# Mutating an antibody Fv against a Malus BRCT domain-containing protein

The target was a BRCT domain-containing protein from Malus.

Target sequence: MTEGSSPAKTFVGVRFLLLGFDPFDKHQVRSKLVDCGGEDVAHYSPNCTHVIVDKIVYDDPVCVAARNDAKTLVTALWVHHSFDVELPIDPTWKMGPRSSHVSI

Starting Fv, numbered sequentially along each chain: VH: EVQLLESGGGLVQPGGSLRLSCAASGFTGFSSVMSWVRQAPGKGLEWVSAIDLFGSSTYYADSVKGRFTISRDNSKNTLYLQMNSLRAEDTAVYYCAKKESPIFYWGQGTLVTVSS VL: DIQMTQSPSSLSASVGDRVTITCRASQSSISEPNWYQQKPGKAPKLLIYATDKLQSGVPSRFSGSGSGTDFTLTISSLQPEDFATYYCQQLSINFTLTFGQGTKVEIK

A model of the two together, with the target as the first chain:
């Protein structure tokens, strides 16, 4: 059994910041992003494209900045779903009663 | 509020099969981990199996590999454990556990008895 | 895989006593150990998460400490409702939940 297939390029062009995760969940989300071409930017900056949250904290200064700068603000569900289907999901797409996108 | 409700336990003969279900409700987080944990009468807690959010990764304790299959149906918010080739040592209360950061939540358990 | 060795396996103590339970991991993990209380016929109840963080609704007489591979649960003044079995636990990166073997606390 081989696991040597090339990683998908699902997150190429994604420069992401992870916000609010415990260490286990952070590792799981970060690994999917990085393994599929994403770049961890460590700090919010104009270079950031995506802010990925464990839970929405409306008044968090980074979330406020992301909304004001029109950055993609999504939950970890977006990462897990996009990884599973090997395509970046439209963040506005709904997946039943709870959606993967974040209401701004 | 979060709830986990296990079902499908019962009495079965050695070599038989059962399918356990765990219905989840009230969770708002997107943690990737659900697990089965069991406890034989008078014994400690023993991890059985785990599955990630979309089922692309599954994990099993050595004692159950090849006999048990974990799966989930996200449209129903339900976790499953298919148990085949059951043995007397599989007799236990089976708990469903779901991570919602930073902790795990647990169901009340369902009893599986494997006996002649 | 990581093993969690818990001691003592049982103890008897009086109401008001200070009780200390230890847990030793065979190696460090990125996940912090948790402590659970379990009463007969019930699911485990979380007391302490991430080594030393008290879960909501848990009395302050419970505390956790430790680092690396050595961890401790302390009950500063044992109460009659604290008669239970206690487990330490950690979550490995490969989704394995590893439990200590349990410590049964009996009230004299």
């Amino acid at each position: 059994m081989t696991e040597g297939s090339s990683p998908a390029k699902t997150f190429v062009g994604v420069r992401f910041l992870l916000l609010g995760f415990d260490p286990f969940d952070k590792h799981q989300v970060r690994s999917k992003l990085v393994d599929c071409g994403g770049e961890d930017v460590a700090h919010y900056s104009p270079n950031c494209t995506h802010v990925i949250v464990d839970k929405i904290v409306y008044d968090d200064p980074v979330c406020v900045a992301a909304r004001n700068d029109a950055k993609t603000l999504v939950t970890a569900l977006w990462v897990h779903h996009s990884f599973d289907v090997e395509l970046p999901i439209d963040p506005t797409w709904k997946m039943g009663p709870r959606s993967s996108h974040v209401s701004i | 509020e979060v709830q986990l409700l296990e079902s499908g336990g019962g009495l079965v003969q050695p070599g038989g099969s059962l399918r356990l279900s765990c219905a989840a409700s009230g969770f708002t987080g997107f943690s990737s981990v659900m697990s089965w944990v069991r406890q034989a009468p008078g014994k400690g807690l023993e991890w059985v199996s785990a599955i990630d959010l979309f089922g692309s990764s599954t994990y099993y304790a050595d004692s159950v590999k090849g006999r048990f299959t974990i799966s989930r149906d996200n449209s129903k918010n339900t976790l499953y454990l298919q148990m085949n080739s059951l043995r007397a040592e599989d007799t236990a209360v089976y708990y469903c556990a779901k991570k919602e950061s930073p902790i795990f939540y647990w169901g009340q358990g369902t009893l599986v008895t494997v006996s002649s | 895989d990581i093993q969690m060795t818990q001691s003592p396996s049982s103890l008897s103590a009086s109401v008001g006593d200070r009780v200390t339970i230890t847990c030793r991991a065979s190696q460090s993990s990125i996940s912090e150990p948790n402590w659970y209380q379990q009463k007969p016929g019930k699911a485990p109840k979380l007391l302490i998460y991430a080594t030393d963080k008290l879960q909501s609704g848990v009395p302050s007489r419970f505390s956790g400490s430790g680092s690396g591979t050595d961890f401790t649960l302390t009950i500063s003044s044992l109460q009659p409702e604290d008669f239970a079995t206690y487990y330490c636990q950690q979550l490995s990166i490969n989704f394995t939940l590893t439990f200590g073997q349990g410590t049964k606390v009996e009230i004299k």

Every structure and outcome here came from computational prediction, and none was confirmed by experiment.

## 1. Candidate L:I93L

The binder's light (L:) and heavy (H:) chains carry prefixes, and target residues have none. L:Ile93, in CDR-L3, rested against His27 and made a backbone hydrogen bond to Gln28. Compared with the starting design, L:I93L was predicted to preserve affinity for the target.

Leucine kept the His27 contact, but the hydrogen bond disappeared. The two side chains are hydrophobic isomers, so the swap probably changed little that mattered. The starting sequence remained the working design.

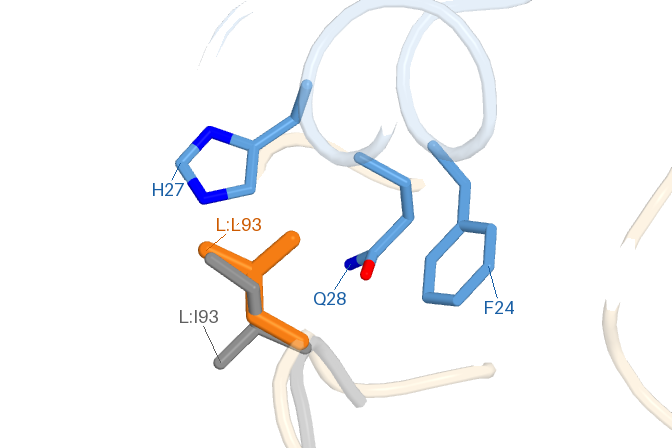
L:I93L near Phe24, His27 and Gln28, with the old side chain in gray, the new one in orange and target residues in blue. Only one of the repeated predictions is pictured each time, with dashes for its possible hydrogen bonds; the text follows the consensus of the predictions, so the two can differ.

## 2. Candidate H:V33I

H:Val33, in CDR-H1, lay against the ring of Phe24. Predicted affinity after H:V33I stood level with that of the working design.

Isoleucine touched the same ring. It keeps valine's branched shape and adds one carbon, which apparently found nothing useful to do in this setting. The mutation was not kept.

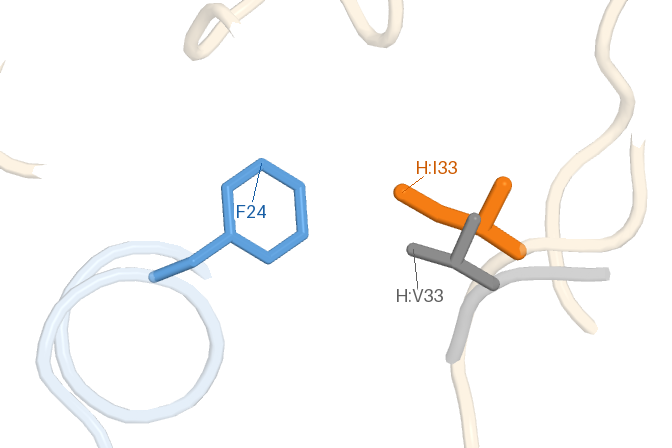
H:V33I beside the target's Phe24.

## 3. Candidate L:I93A

This mutation trimmed L:Ile93, the neighbor of His27 and Gln28, down to a methyl group. In the predictions, the L:I93A change seemed to do nothing to binding.

Alanine lost the His27 contact but kept the hydrogen bond to Gln28, which needs only the backbone. Since leucine had done the reverse, neither interaction looked essential by itself. Isoleucine stayed.

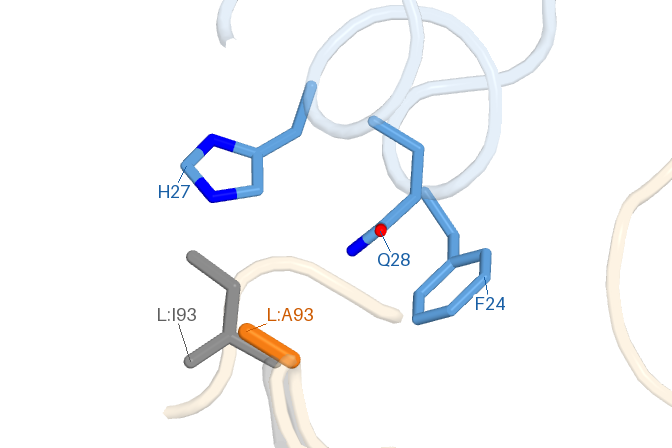
L:I93A with the target's Phe24, His27 and Gln28.

## 4. Candidate H:G55S

H:Gly55, in CDR-H2, had no lasting contact with the target. The takeaway for H:G55S was that predicted binding improved.

Serine made no lasting contact either, but the Fv settled into a different position. H:Met34 and H:Lys98 now reached Ile104 at the target's C-terminus, while H:Leu53 left His80. Serine permits fewer backbone conformations than glycine, so it may have acted indirectly by reshaping the loop. This candidate became the working design.

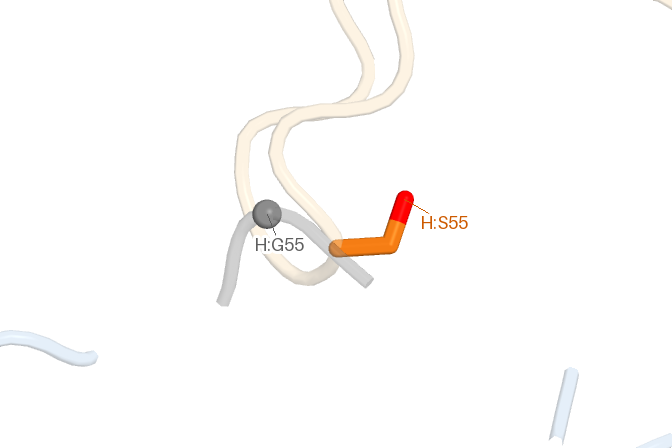
H:G55S, with no target residue close enough to be drawn.

## 5. Candidate H:S32P

H:Ser32, in CDR-H1, only grazed Phe24 and Asp25. With H:S32P in the binder, the complex was expected to be more stable.

Proline sat properly against Phe24, and the adjacent H:Ser31 gained a hydrogen bond to Asp25. Proline's nonpolar ring is a good partner for an aromatic side chain, and its restricted backbone may also have held H:Ser31 in a useful position. The working design now carried H:G55S and H:S32P.

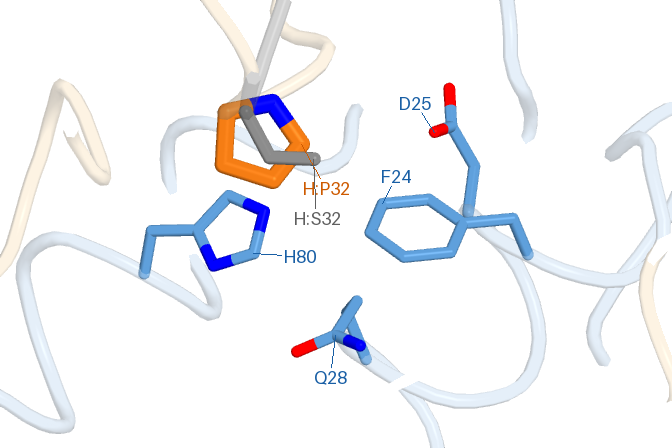
H:S32P among the target's Phe24, Asp25, Gln28 and His80.

## 6. Candidate L:I93L

The leucine swap returned on the updated heavy chain, where L:Ile93 still touched His27 and hydrogen-bonded to Gln28. Relative to the working design, L:I93L was predicted to leave affinity about the same.

Leucine again lost the hydrogen bond. This time it touched Phe24 as well as His27, while H:Pro32 came away from Phe24. The gains and losses may have roughly canceled, and the mutation was dropped.

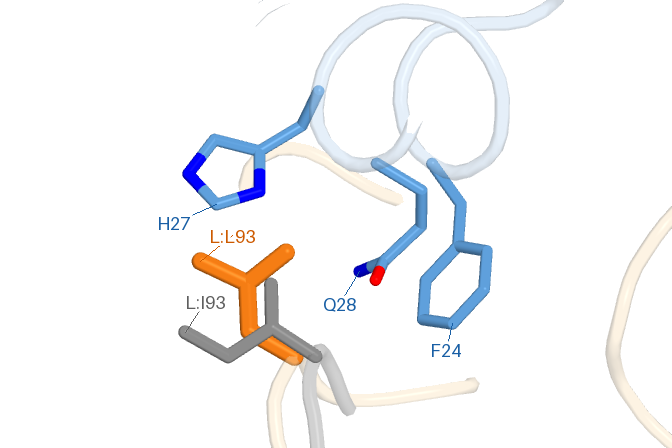
L:I93L on the updated design, with the target's Phe24, His27 and Gln28.

## 7. Candidate H:K98W

H:Lys98, at the base of CDR-H3, had been leaning on Ile104. Predicted affinity after H:K98W stood far below that of the working design.

Tryptophan found no stable partner on the target, and the Fv moved. H:Phe30 lost Thr75, H:Ser31 lost its hydrogen bond to Asp25, and the framework residue H:Asn74 lost one to the backbone of the target's Ser100. A bulky, rigid ring system probably could not fit where a slender, flexible lysine had, and so disturbed the surrounding loops. Lysine was retained.

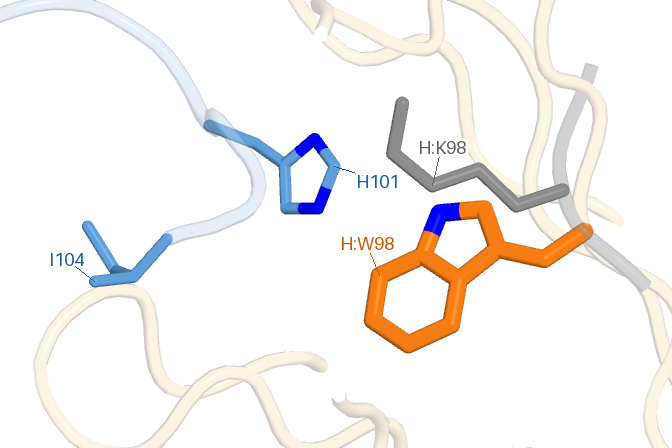
H:K98W with the target's His101 and Ile104.

## 8. Candidate L:F95E

L:Phe95, in CDR-L3, nestled against Phe24 and Gln28. The L:F95E change seemed to hurt predicted binding badly.

Glutamate made no consistent contact with the target. H:Pro32 and H:Val33 both lost Phe24, and the H:Asn74 hydrogen bond went too. New interactions appeared, with H:Phe30 and H:Pro32 reaching His80 and H:Asp52 forming a salt bridge with Lys32, but they did not compensate. Removing the aromatic ring likely broke up the hydrophobic cluster around Phe24, and a charged group was a poor stand-in. The working design was unchanged.

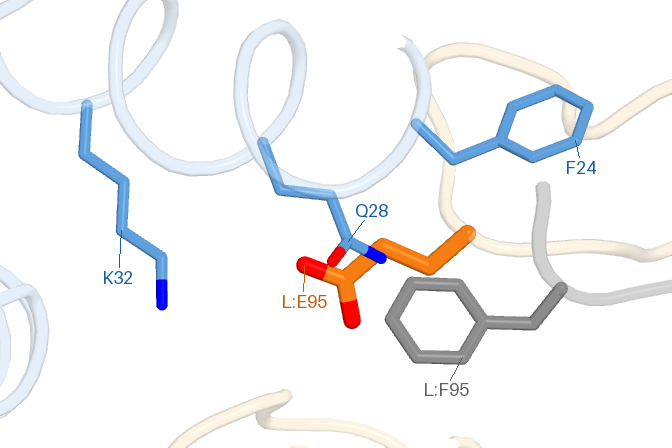
L:F95E with the target's Phe24, Gln28 and Lys32.

## 9. Candidate H:V33I

H:Val33 still touched Phe24, now in a design containing H:Pro32 and H:Ser55. The takeaway for H:V33I on this background was that modelled binding improved.

Isoleucine kept the Phe24 contact, H:Pro32 gained His80, and H:Lys98 let go of Ile104. The extra carbon may have fitted better once the loops had been altered, though the contacts did not clearly explain the gain. The same mutation had been neutral in candidate 2, so a result on one background need not hold on another. H:V33I joined the working design.

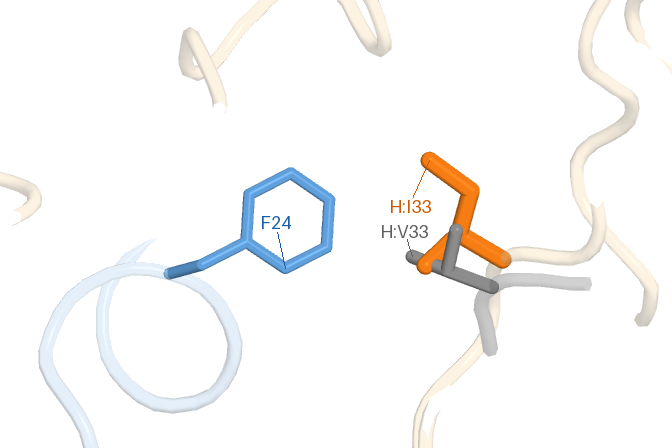
H:V33I on the updated design, beside the target's Phe24.

## 10. Candidate L:F95T

Here the ring of L:Phe95, which met Phe24 and Gln28, gave way to a small, uncharged polar side chain. With L:F95T in the binder, the complex was expected to be much less stable.

Threonine still reached Phe24 but not Gln28, and the Fv shifted. H:Pro32 lost Phe24 and H:Asn74 lost His101, while the salt bridge from H:Asp52 to Lys32 appeared again without rescuing the design. Charge alone therefore seemed unlikely to explain the glutamate result, since both replacements lacked a broad hydrophobic surface. Phenylalanine stayed.

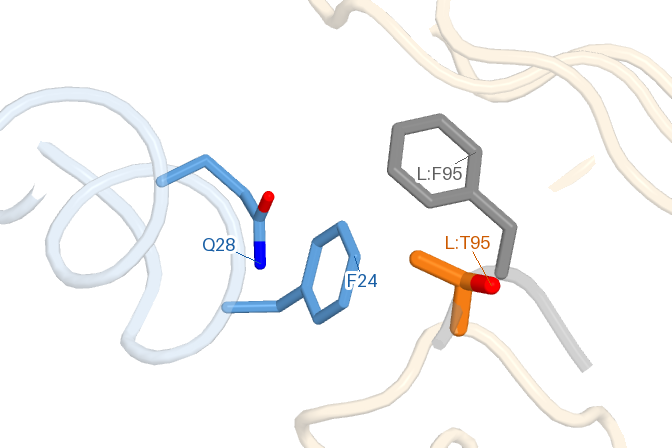
L:F95T with the target's Phe24 and Gln28.

## 11. Candidate L:S92N

L:Ser92, in CDR-L3, made only glancing contact with Phe24. Compared with the working design, L:S92N was predicted to preserve affinity.

Asparagine was just as marginal, and elsewhere H:Asn74 lost its contact with His101. One small polar residue apparently served as well as another at this peripheral position. The mutation was not carried forward.

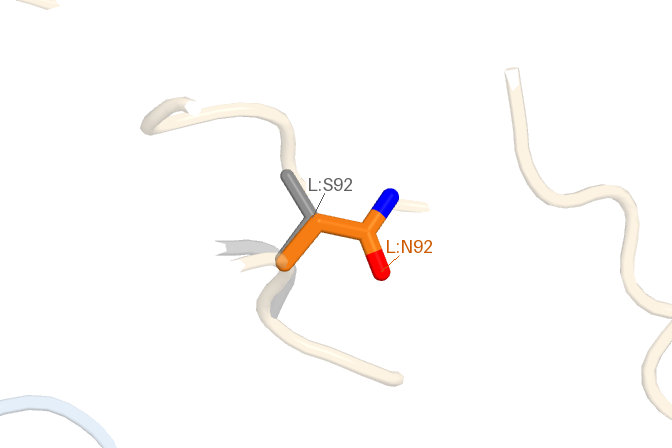
L:S92N, with no target residue near enough to be drawn.

## 12. Candidate H:K99P

H:Lys99, in CDR-H3, formed salt bridges with Asp22 and Asp25 and also lay along Phe24. Computed affinity after H:K99P fell far below that of the working design.

The prediction could not place this variant on the target reliably, so there were no new contacts to interpret. Lysine suited the site, offering a positive tip to the aspartates and a hydrocarbon stem to the ring. Proline removed that charge and reach and also constrained the backbone, and any of these could have caused the loss. Lysine was kept.

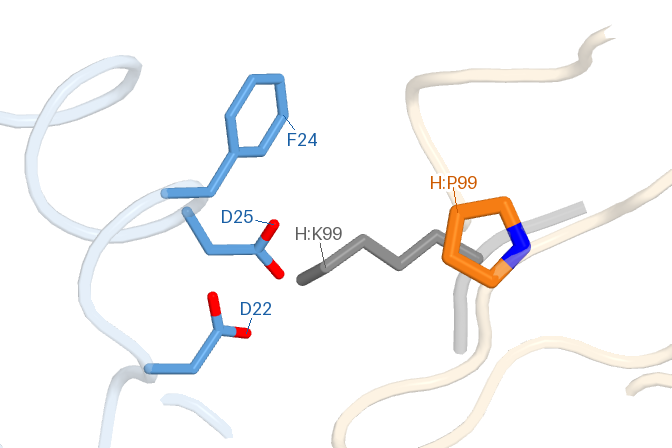
H:K99P laid onto the earlier design's pose, with the target's Asp22, Phe24 and Asp25.

## 13. Candidate L:E32G

L:Glu32, in CDR-L1, had no persistent partner on the target. The L:E32G change seemed to make no real difference to predicted binding.

Glycine did not engage the target either, although the neighboring L:Ser31 picked up a contact with Pro23. The glutamate side chain was probably contributing little, and the new contact brought no evident benefit. The working design stayed as it was.

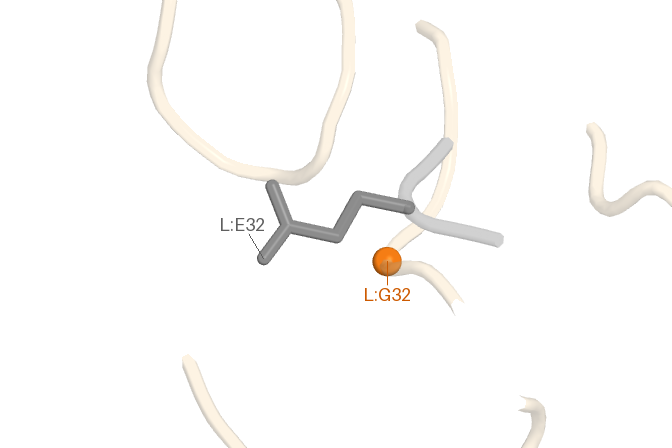
L:E32G, with no target residue within drawing range.

## 14. Candidate L:F95G

This mutation removed the side chain of L:Phe95 from its place against Phe24 and Gln28. The takeaway for L:F95G was that predicted binding deteriorated sharply.

Glycine hardly reached Phe24, H:Pro32 lost that ring again, and a new contact between H:Phe54 and His81 did not make up for it. Charged, polar and absent side chains had now all fared badly here, which pointed to the missing ring as the common cause. The loss of the H:Pro32 contact was unlikely to be the whole story, because candidate 6 had tolerated it. The mutation was discarded.

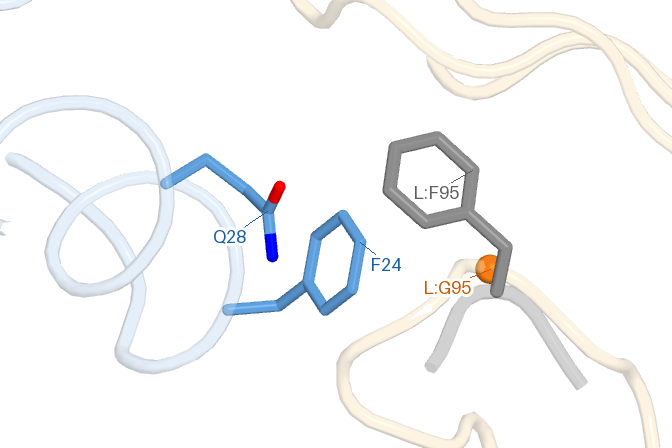
L:F95G with the target's Phe24 and Gln28.

## 15. Candidate L:I93T

L:Ile93, still touching His27 and hydrogen-bonded to Gln28, was replaced with a smaller, more polar residue of similar branching. With L:I93T, the complex was expected to be about as stable as before.

Threonine kept both interactions, while H:Phe30 lost Ala76 and H:Asn74 lost His101. With leucine, alanine and threonine all tolerated, this position seemed to depend little on its side chain. The mutation was not adopted.

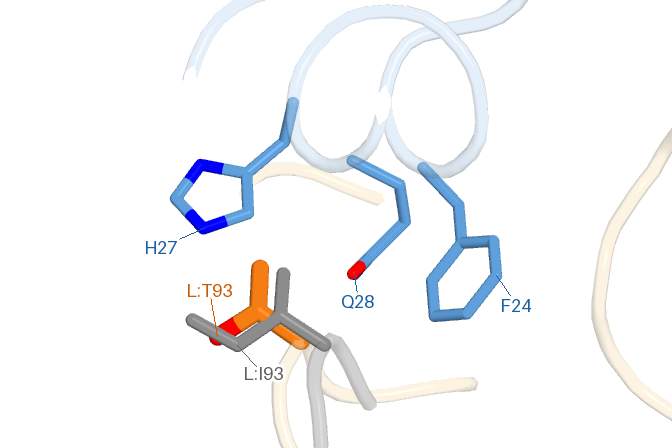
L:I93T with the target's Phe24, His27 and Gln28.

## The best design and what the target wants

The best design was candidate 9, carrying H:S32P, H:V33I and H:G55S. It was predicted to bind far better than the starting Fv, with a confidently modelled interface.

Final sequence: VH: EVQLLESGGGLVQPGGSLRLSCAASGFTGFSPIMSWVRQAPGKGLEWVSAIDLFSSSTYYADSVKGRFTISRDNSKNTLYLQMNSLRAEDTAVYYCAKKESPIFYWGQGTLVTVSS VL: DIQMTQSPSSLSASVGDRVTITCRASQSSISEPNWYQQKPGKAPKLLIYATDKLQSGVPSRFSGSGSGTDFTLTISSLQPEDFATYYCQQLSINFTLTFGQGTKVEIK

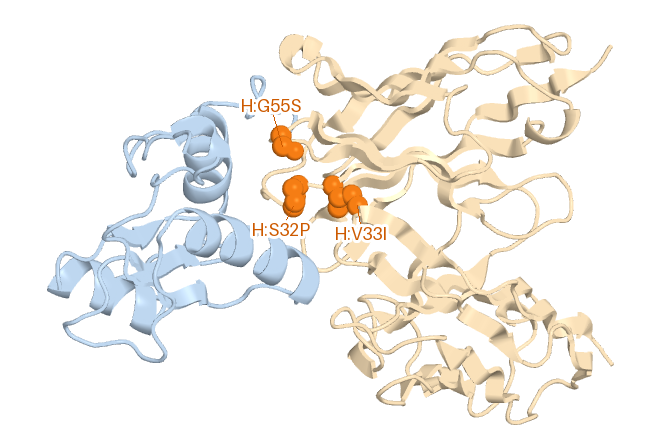
The whole final complex, with the target in pale blue, the binder in pale orange and the side chains that differ from the start as orange spheres.

Above all, the predictions favored a hydrophobic enclosure for the target's helical Phe24. It was built from H:Pro32, H:Ile33, L:Leu91, L:Phe95 and the stem of H:Lys99. They favored keeping a large aromatic residue at L:95, with proline at H:32 and, on the improved background, isoleucine at H:33.

Beside that ring, the acidic Asp22 and Asp25 suited a long, positive side chain at H:99, supported by hydrogen bonds from H:Ser101 and H:Ser31, respectively. Further out, H:Phe30 and H:Phe54 covered the patch around Leu77 and His80, L:Ile30 met Pro23 and His27, and H:Asn74 held the loop at Ser100 and His101. These supporting residues were never mutated, so their importance was inferred only from contacts.

Away from direct contact, the predictions preferred serine to glycine at H:55, and they were indifferent to the substitutions tried at L:32, L:92 and L:93. They argued against tryptophan at H:98, proline at H:99, and a small or acidic residue at L:95, even when new contacts formed elsewhere.